# Side-chain substitutions in a minibinder against a DUF5655 domain-containing protein

The target is a DUF5655 domain-containing protein from Flammeovirgaceae, and the sequence used here may represent one domain of it. The site comprises its C-terminal helix, which presents a largely hydrophobic face, and a short strand near its N-terminus.

Target sequence: MKNCNPRILVEEKHLHVLQCKTCKRIGLSFHNILISFSPNGFYTFSKSVIALDFDKVCIRQGNHTPFVILNSCHEDIQFNFSKEEFFQLKSGLAKAQLLLDAVSILNQ

Starting binder, 83 residues: NRLIKEAWLLVRKAMKQKKARRAAKKKGKGKGVLSAKQEKKLDQQVKHIAMRMYLLMKDEKEREQMLKELEKEGMNTDETRKL

Co-folded model of the target and the binder:
């Protein structure tokens, strides 16, 4: 992100979500992943993740711990999340979207 | 919890802006006028944000404090209290 004096949406041990106040792009940092989103791209991504039920979409192979594969904005890049990682992400995205929705109300 | 407090401050600010728009409309100044449909949509958005905040809070004391402050600002919390 450029020097935009960002708004902190989420600040947790493994998850940071920031929005640049100038360009409105959203930065997501989650473990080893760093993604930049347009506001609409972030809304779409967040909505899709929040709607997923881990137990319905996870992959179970033999004795291995179940995991979920999530698409990124680029079709050649996919994320592999454990149940714990997925719930960390889902919870954080719900919080980020709550703040974005609240800010949107003030700007009407 | 810091995030919830920030969301709460934003909701309170939105409710204060609503009161200011009502006062300006009553005086006939029309500043920041919204249609009846837009006002209803805004009320629904504020209500849904409050419900989402309620679900994220785990401490019953904090939940009750939040609800009482929202009621003091004029929000109907009956539906939220049923969660």
């Amino acid at each position: 992100m450029k020097n935009c004096n960002p708004r902190i949406l989420v600040e947790e041990k493994h998850l940071h979500v920031l929005q640049c106040k100038t360009c409105k792009r959203i930065g997501l940092s989650f473990h080893n992943i760093l993604i930049s989103f347009s506001p609409n791209g972030f809304y779409t991504f967040s909505k899709s993740v929040i709607a997923l039920d881990f137990d319905k979409v996870c992959i179970r192979q033999g004795n291995h711990t179940p995991f979920v594969i999530l698409n990124s904005c680029h079709e050649d890049i996919q994320f592999n999340f454990s149940k714990e990682e997925f719930f960390q992400l889902k919870s954080g995205l719900a919080k980020a979207q709550l703040l974005l929705d609240a800010v949107s109300i003030l700007n009407q | 919890n810091r995030l919830i407090k920030e969301a709460w401050l934003l909701v309170r600010k939105a409710m204060k802006q609503k009161k200011a728009r009502r006062a300006a409309k009553k005086k006939g100044k029309g500043k920041g006028v919204l249609s009846a449909k837009q006002e209803k949509k805004l009320d629904q958005q504020v209500k849904h944000i409050a419900m989402r905040m309620y679900l994220l809070m785990k401490d019953e004391k904090e939940r009750e404090q939040m609800l009482k402050e929202l009621e003091k600002e004029g929000m109907n919390t009956d539906e939220t209290r049923k969660l």

The binder meets this site with helices 1 and 2. All structures and effects reported here come from computational prediction, and none is measured. Each variant is built from and compared with the reference, the best design up to that point.

## 1. W8F

Trp8, in binder helix 1, has no consistent contact with the target. With phenylalanine in its place, the variant ranks about level with the starting design, which remains the reference. Phe8 also stays clear of the target, so this exchange of aromatic rings probably matters little to the interface.

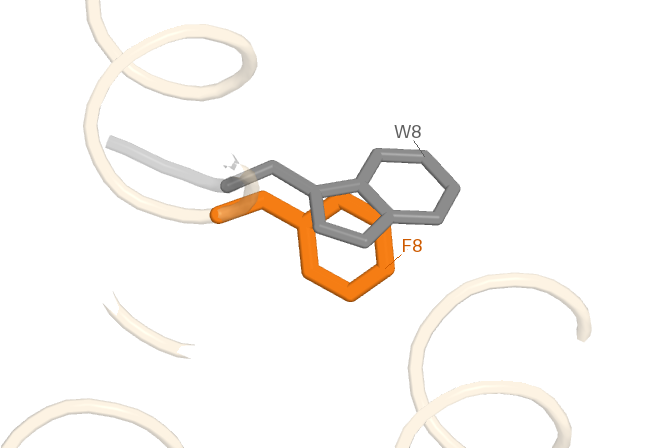
The W8F substitution, with no target residue near enough to draw; close-ups show the old side chain in gray, the new in orange and target residues in blue. These views use one predicted model apiece and draw its polar contacts as dashes; only those that persist from model to model count as bonds in the text.

## 2. E6A

Binder Glu6, in helix 1, forms a salt bridge with target Arg7 and lies against target Leu99. Replacing it with alanine leaves the ranking essentially unchanged, and Glu6 is retained. Ala6 makes neither contact, but binder Arg52 gains a hydrogen bond to the backbone of target Gln97 and packing against Asp101, while binder Leu56 meets target Lys95. Either the salt bridge contributes little or these gains offset its loss.

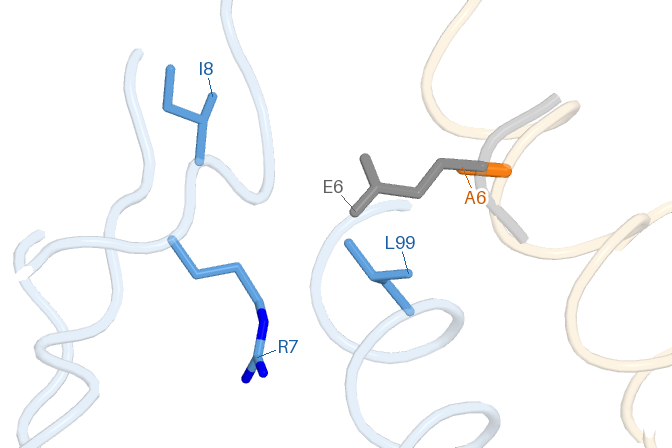
E6A with target Arg7, Ile8 and Leu99.

## 3. R52E and L56M

In binder helix 2, Arg52 rests on target Leu98 and pairs with Asp101, while Leu56 only grazes target Lys95 and Leu98. The double variant is predicted to bind more weakly and is set aside. Met56 packs against target Ala94, Lys95 and Leu98, but Glu52 loses the salt bridge and hardly reaches Leu98. Placing a negative charge near Asp101 plausibly outweighs the added packing, although the two effects are not separated.

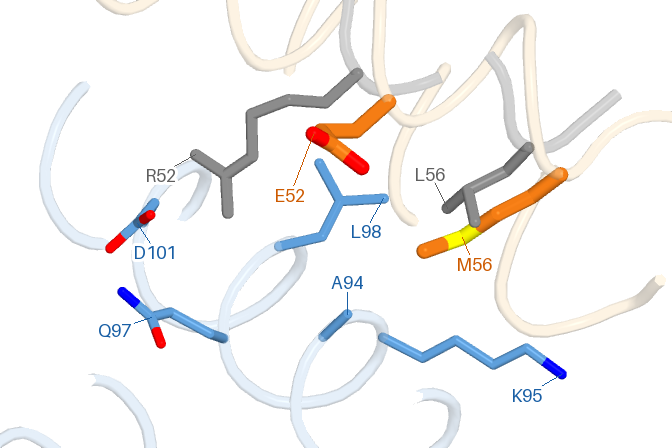
R52E and L56M with target Ala94, Lys95, Gln97, Leu98 and Asp101.

## 4. M53G

Binder Met53, in helix 2, lies against target Leu98. The glycine variant ranks higher and becomes the reference. Gly53 makes only marginal contact with Leu98, but binder Leu56, a turn further along, now packs on target Ala94, Lys95 and Leu98. Glycine usually destabilizes a helix, yet removing the side chain here may let helix 2 settle closer to the target.

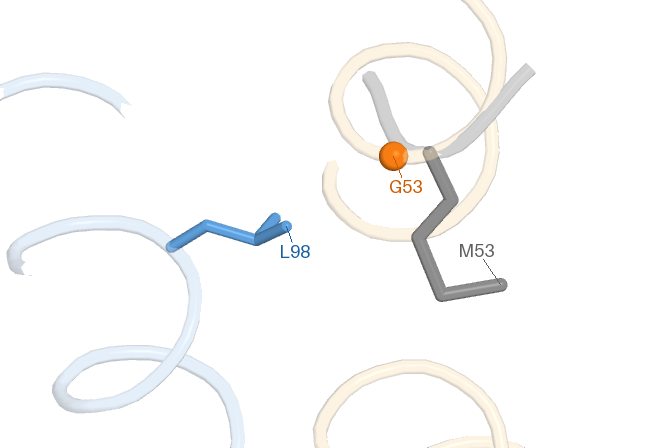
M53G with target Leu98.

## 5. G53Q

Glutamine restores a long side chain at binder position 53, where glycine just brushes target Leu98. Predicted binding is much weaker, so Gly53 stays. Gln53 does pack on Leu98, which shows that an added contact need not be a benefit. Like methionine, it may hold the helices apart, and it also brings a polar amide to a hydrophobic surface.

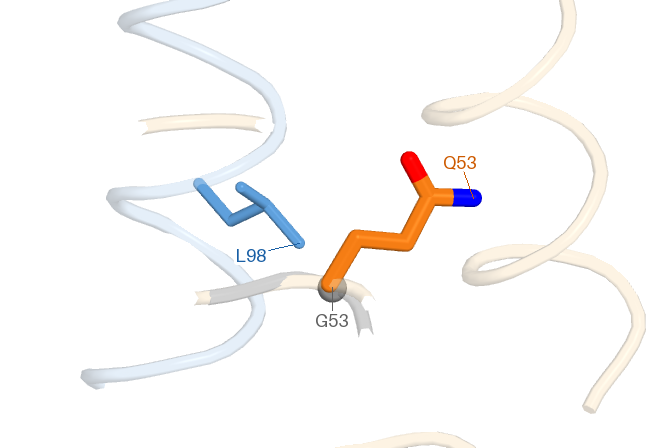
G53Q with target Leu98.

## 6. E6D and R52H

These substitutions shorten binder Glu6, which contacts target Arg7 and Leu99, and binder Arg52, which contacts target Leu98 and Asp101. The variant ranks far lower and is discarded. No reliable binding geometry emerges, so its contacts cannot be read. Histidine, shorter than arginine and mostly uncharged, is the likelier cause given the earlier tolerance of Ala6, but a cost from aspartate is not excluded.

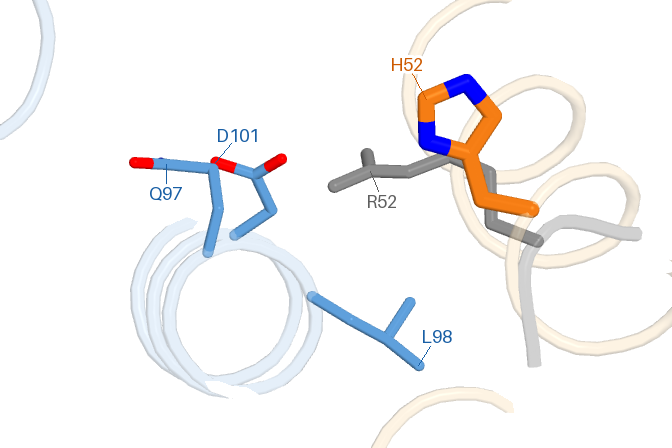
R52H with target Gln97, Leu98 and Asp101.

## 7. L56P

Binder Leu56 covers target Ala94, Lys95 and Leu98 at one end of the site. With proline here, the binder is predicted to bind far more weakly, and the reference stands. The position of the binder becomes uncertain. Proline lacks both the reach of leucine and a backbone amide hydrogen, so it probably removes packing and distorts helix 2.

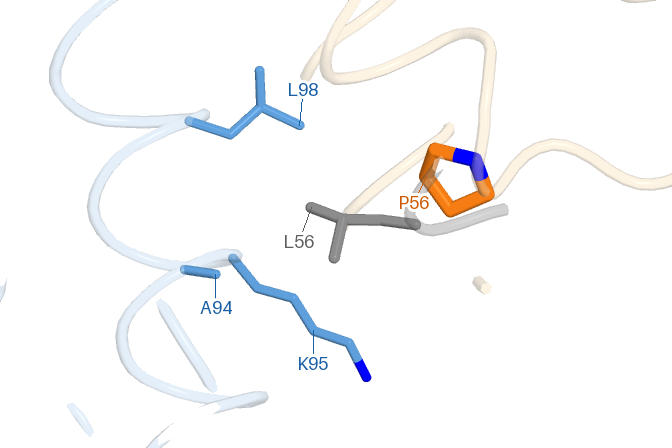
L56P with target Ala94, Lys95 and Leu98.

## 8. L10I

In the reference, binder Leu10 in helix 1 sits against target Ala102, Val103 and Leu106. The isoleucine variant ranks about the same and is not adopted. Ile10 touches the same residues, suggesting that this patch accepts an aliphatic side chain of this size with either branching pattern.

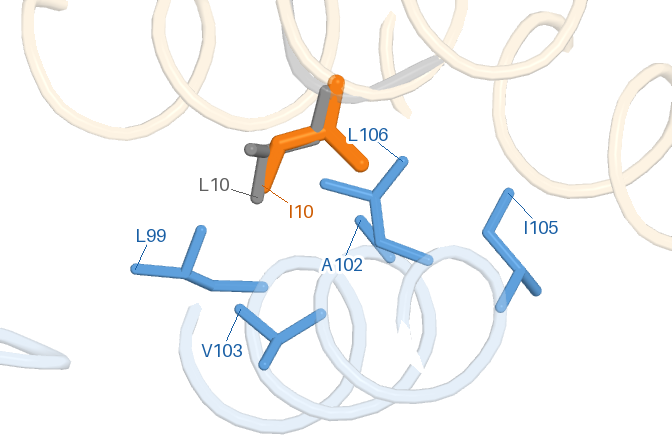
L10I with target Leu99, Ala102, Val103, Ile105 and Leu106.

## 9. L10F and L42I

Phenylalanine replaces binder Leu10 over target Ala102, Val103 and Leu106, and isoleucine replaces Leu42 in helix 2, which skims target Ile105 and Gln108. The pair ranks lower, and both leucines are kept. Phe10 adds a contact with target Leu99 and Ile42 remains peripheral, while the salt bridge from binder Glu6 to target Arg7 disappears. The larger ring may nudge helix 1 out of place, though neither substitution is tested alone.

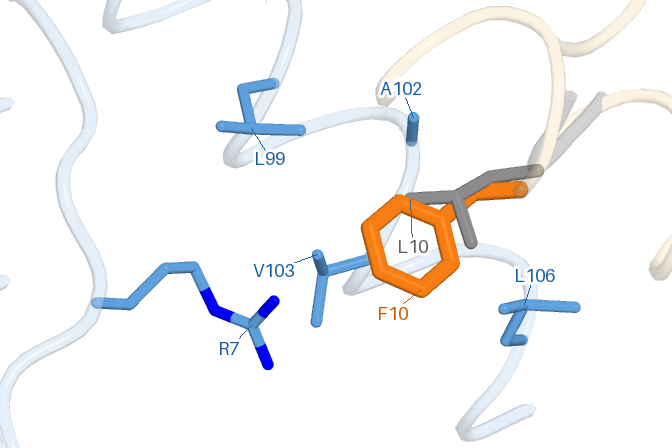
L10F with target Arg7, Leu99, Ala102, Val103 and Leu106.

## 10. L3M and A7Y

Early in binder helix 1, Leu3 contacts Leu9 and Val10 of the target strand, and Ala7 faces Leu98 and Leu99 of the target helix. Predicted binding falls sharply with methionine and tyrosine at these positions, and neither is carried forward. The complex has no dependable modelled arrangement. Tyrosine may be too large for the space that alanine occupies, while the contribution of Met3 is unknown.

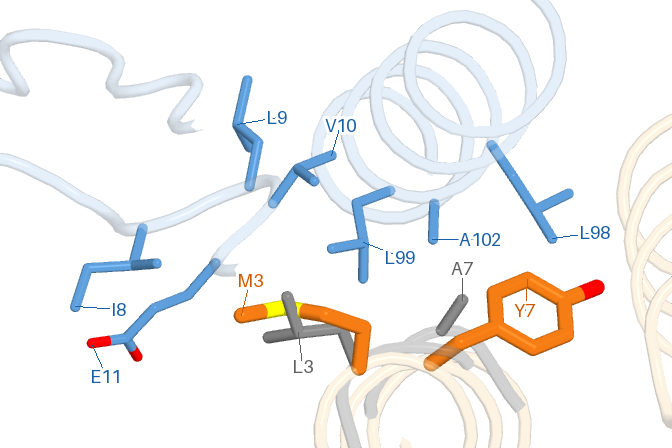
L3M and A7Y with target Ile8 to Glu11, Leu98, Leu99 and Ala102.

## 11. Q17E

Binder Gln17, further along helix 1, makes glancing contact with target Leu106. The glutamate variant is predicted to bind more weakly, leaving the reference unchanged. Glu17 makes the same faint contact, so the contacts do not explain the difference. One possibility is repulsion from the end of the target helix, where exposed backbone carbonyls carry partial negative charge.

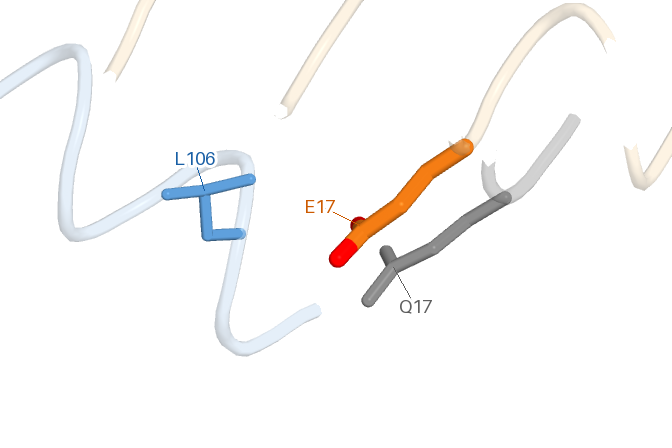
Q17E with target Leu106.

## 12. L56D

Aspartate replaces binder Leu56, which packs against target Ala94, Lys95 and Leu98. This variant ranks far below the reference and is dropped. The prediction cannot place it on the target with confidence. Although Lys95 offers an opposite charge, the patch seems to call for nonpolar packing, and a short carboxylate would be costly to shield from water there.

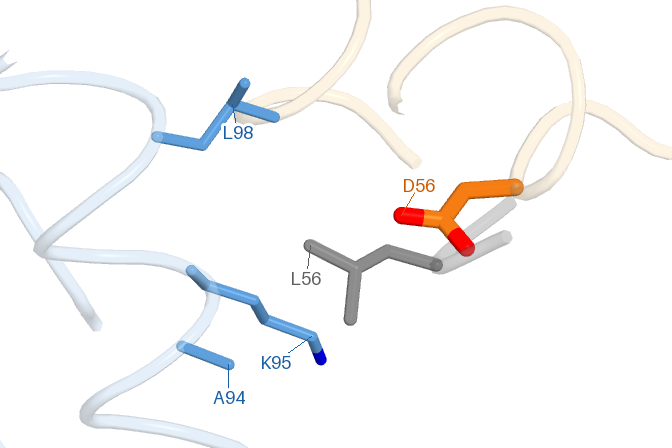
L56D with target Ala94, Lys95 and Leu98.

## 13. Q45H and I49M

In binder helix 2, Gln45 touches target Ile105, and Ile49 sits centrally among target Leu98, Asp101, Ala102 and Ile105. The double substitution gives much weaker predicted binding and is not kept. No well-defined complex results. The longer, more flexible methionine may fit the central position less snugly than isoleucine, but the histidine could also be responsible.

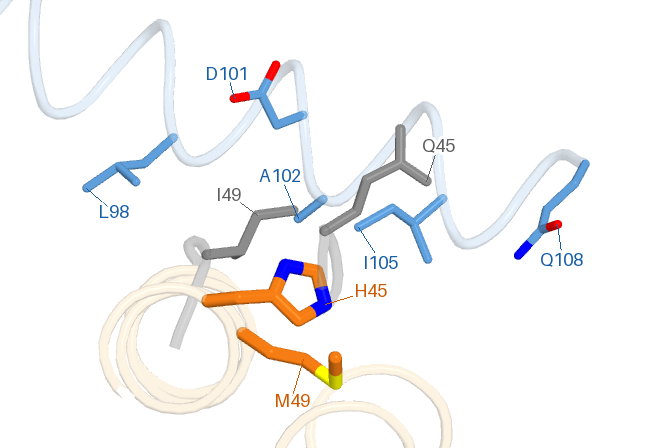
Q45H and I49M with target Leu98, Asp101, Ala102, Ile105 and Gln108.

## 14. Q45I and V46T

Binder Gln45 and Val46 both lean on target Ile105. With isoleucine and threonine in their places, the design ranks far lower, and the reference is retained. Its binding mode is unresolved, so contacts offer no explanation. Both new residues branch at the beta carbon, which may suit this stretch of helix poorly. Gln45 is also lost in the preceding variant, a hint that it matters.

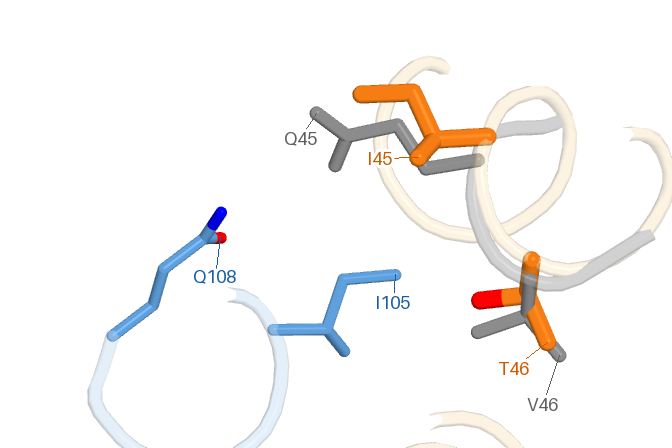
Q45I and V46T, laid onto the earlier design's pose, with target Ile105 and Gln108.

## 15. R52N

Binder Arg52, which lies along target Leu98 and forms a salt bridge with Asp101, is changed to asparagine alone. The variant is predicted to bind much more weakly, and arginine stays. There is no trustworthy pose to inspect. Asparagine is short and neutral, so it probably supplies neither the packing nor the charge pairing.

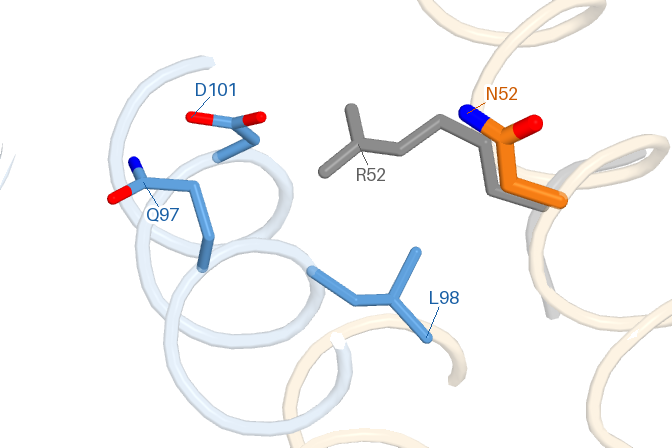
R52N, laid onto the earlier design's pose, with target Gln97, Leu98 and Asp101.

## 16. A7G and K13F

In binder helix 1, Ala7 contacts target Leu98 and Leu99, and Lys13 contacts target Leu106. The glycine and phenylalanine combination ranks far lower and is rejected. The modelled placement is again unreliable. Glycine removes a packing methyl group and may loosen the helix, while phenylalanine adds bulk, and either could account for the loss.

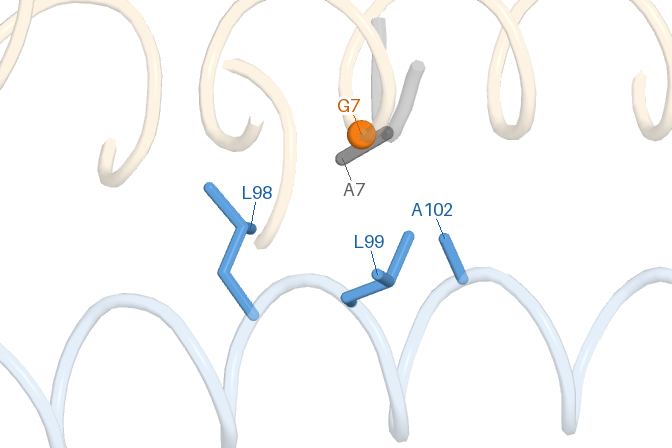
A7G with target Leu98, Leu99 and Ala102.

## 17. Q17K and V46Q

Binder Gln17 lies at the fringe of target Leu106, and binder Val46 rests on target Ile105. With lysine and glutamine respectively, the variant is predicted to bind more tightly and becomes the reference. Lys17 donates a hydrogen bond to the backbone of Leu106, and Gln46 keeps the Ile105 contact.

Packing also shifts along helix 1. Binder Ile4 reaches target Lys95 and binder Ala14 meets Ile105 and Leu106, while binder Leu10 and Lys13 leave Leu106. A positive charge at the end of the target helix is a plausible benefit, consistent with the lower rank of Glu17, but the gain cannot be assigned to either substitution alone.

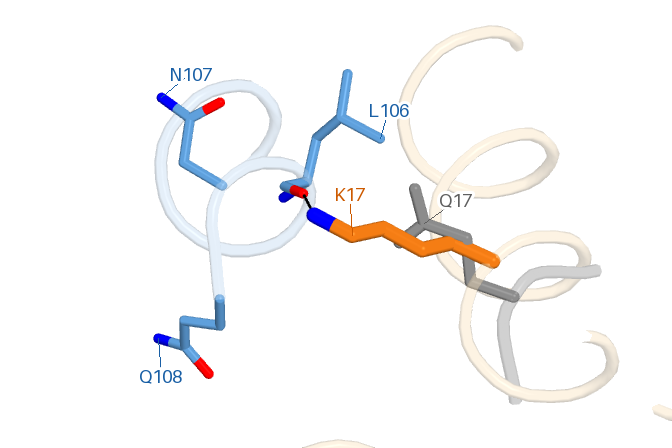
Q17K with target Leu106, Asn107 and Gln108.

## 18. A14S

Binder Ala14, in helix 1, now packs against target Ile105 and Leu106. Serine ranks higher, and this variant takes over as the reference. Ser14 preserves both contacts and adds a hydrogen bond to the backbone of Ile105, although binder Ile4 loses touch with target Lys95. The small hydroxyl probably satisfies an exposed carbonyl without crowding the interface.

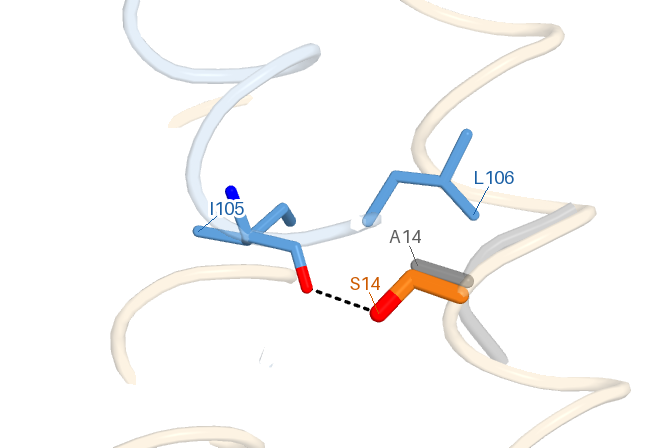
A14S with target Ile105 and Leu106.

## 19. R52L

Leucine replaces binder Arg52, which still contacts target Leu98 and pairs with Asp101. Predicted binding is far weaker, and the substitution is not adopted. The binder has no confidently assigned position. Leucine could in principle pack on Leu98 but cannot pair with Asp101, which suggests that hydrophobic character alone is insufficient here.

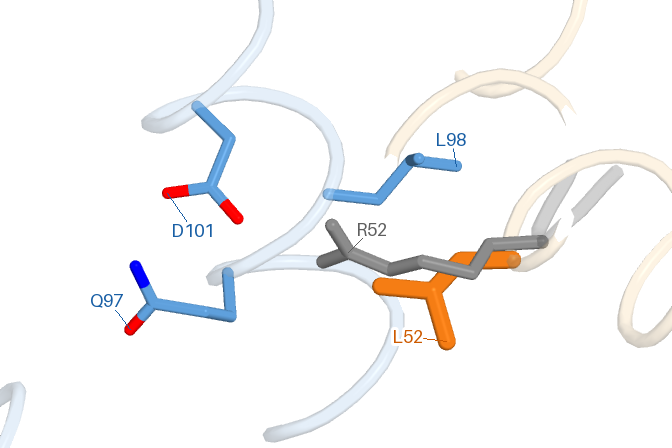
R52L with target Gln97, Leu98 and Asp101.

## The final design

The best design overall is variant 18, carrying A14S, Q17K, V46Q and M53G. It ranks far higher than the starting design, and its interface is predicted with confidence.

Final sequence: NRLIKEAWLLVRKSMKKKKARRAAKKKGKGKGVLSAKQEKKLDQQQKHIAMRGYLLMKDEKEREQMLKELEKEGMNTDETRKL

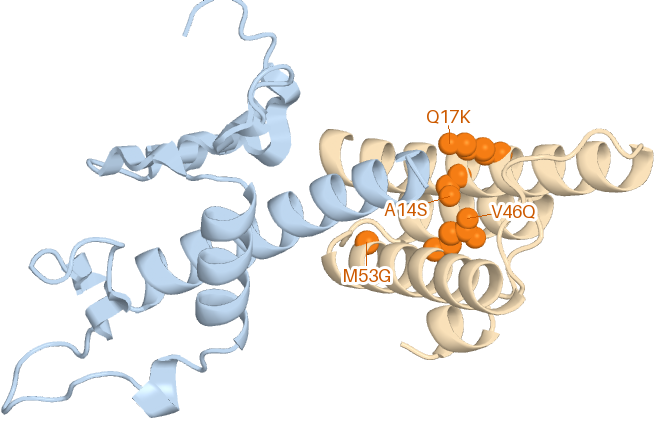
The whole final complex, with the target in pale blue, the binder in pale orange and side chains that differ from the start as orange spheres.

## What the target favors

The predictions favor nonpolar packing along the target's C-terminal helix. Binder Leu56 covers target Ala94, Lys95 and Leu98, and Ile49 occupies the center between Leu98 and Ile105. Binder Ala7 faces Leu98 and Leu99, while position 10, over Ala102 and Val103, appears to accept leucine or isoleucine. At position 53, glycine is preferred to methionine or glutamine, apparently because it leaves room.

Polar contacts border this core. Binder Arg52 pairs with target Asp101, and every variant that replaces it ranks lower. At the target's C-terminal end, binder Ser14, Lys17 and Arg21 hydrogen-bond to the backbones of Ile105, Leu106 and Gln108 respectively, while binder Gln45 and Gln46 pack on Ile105. On the target strand, binder Leu3 meets Val10 and binder Arg2 pairs with Glu11. Arg2 and Arg21 are not tested by substitution.

The predictions disfavor proline or aspartate at binder position 56, glutamate at 17, and short or uncharged replacements at 52. Variants that alter Ala7, Gln45 or Ile49, or place an aromatic ring at 10, also rank lower, although that evidence comes only from paired substitutions.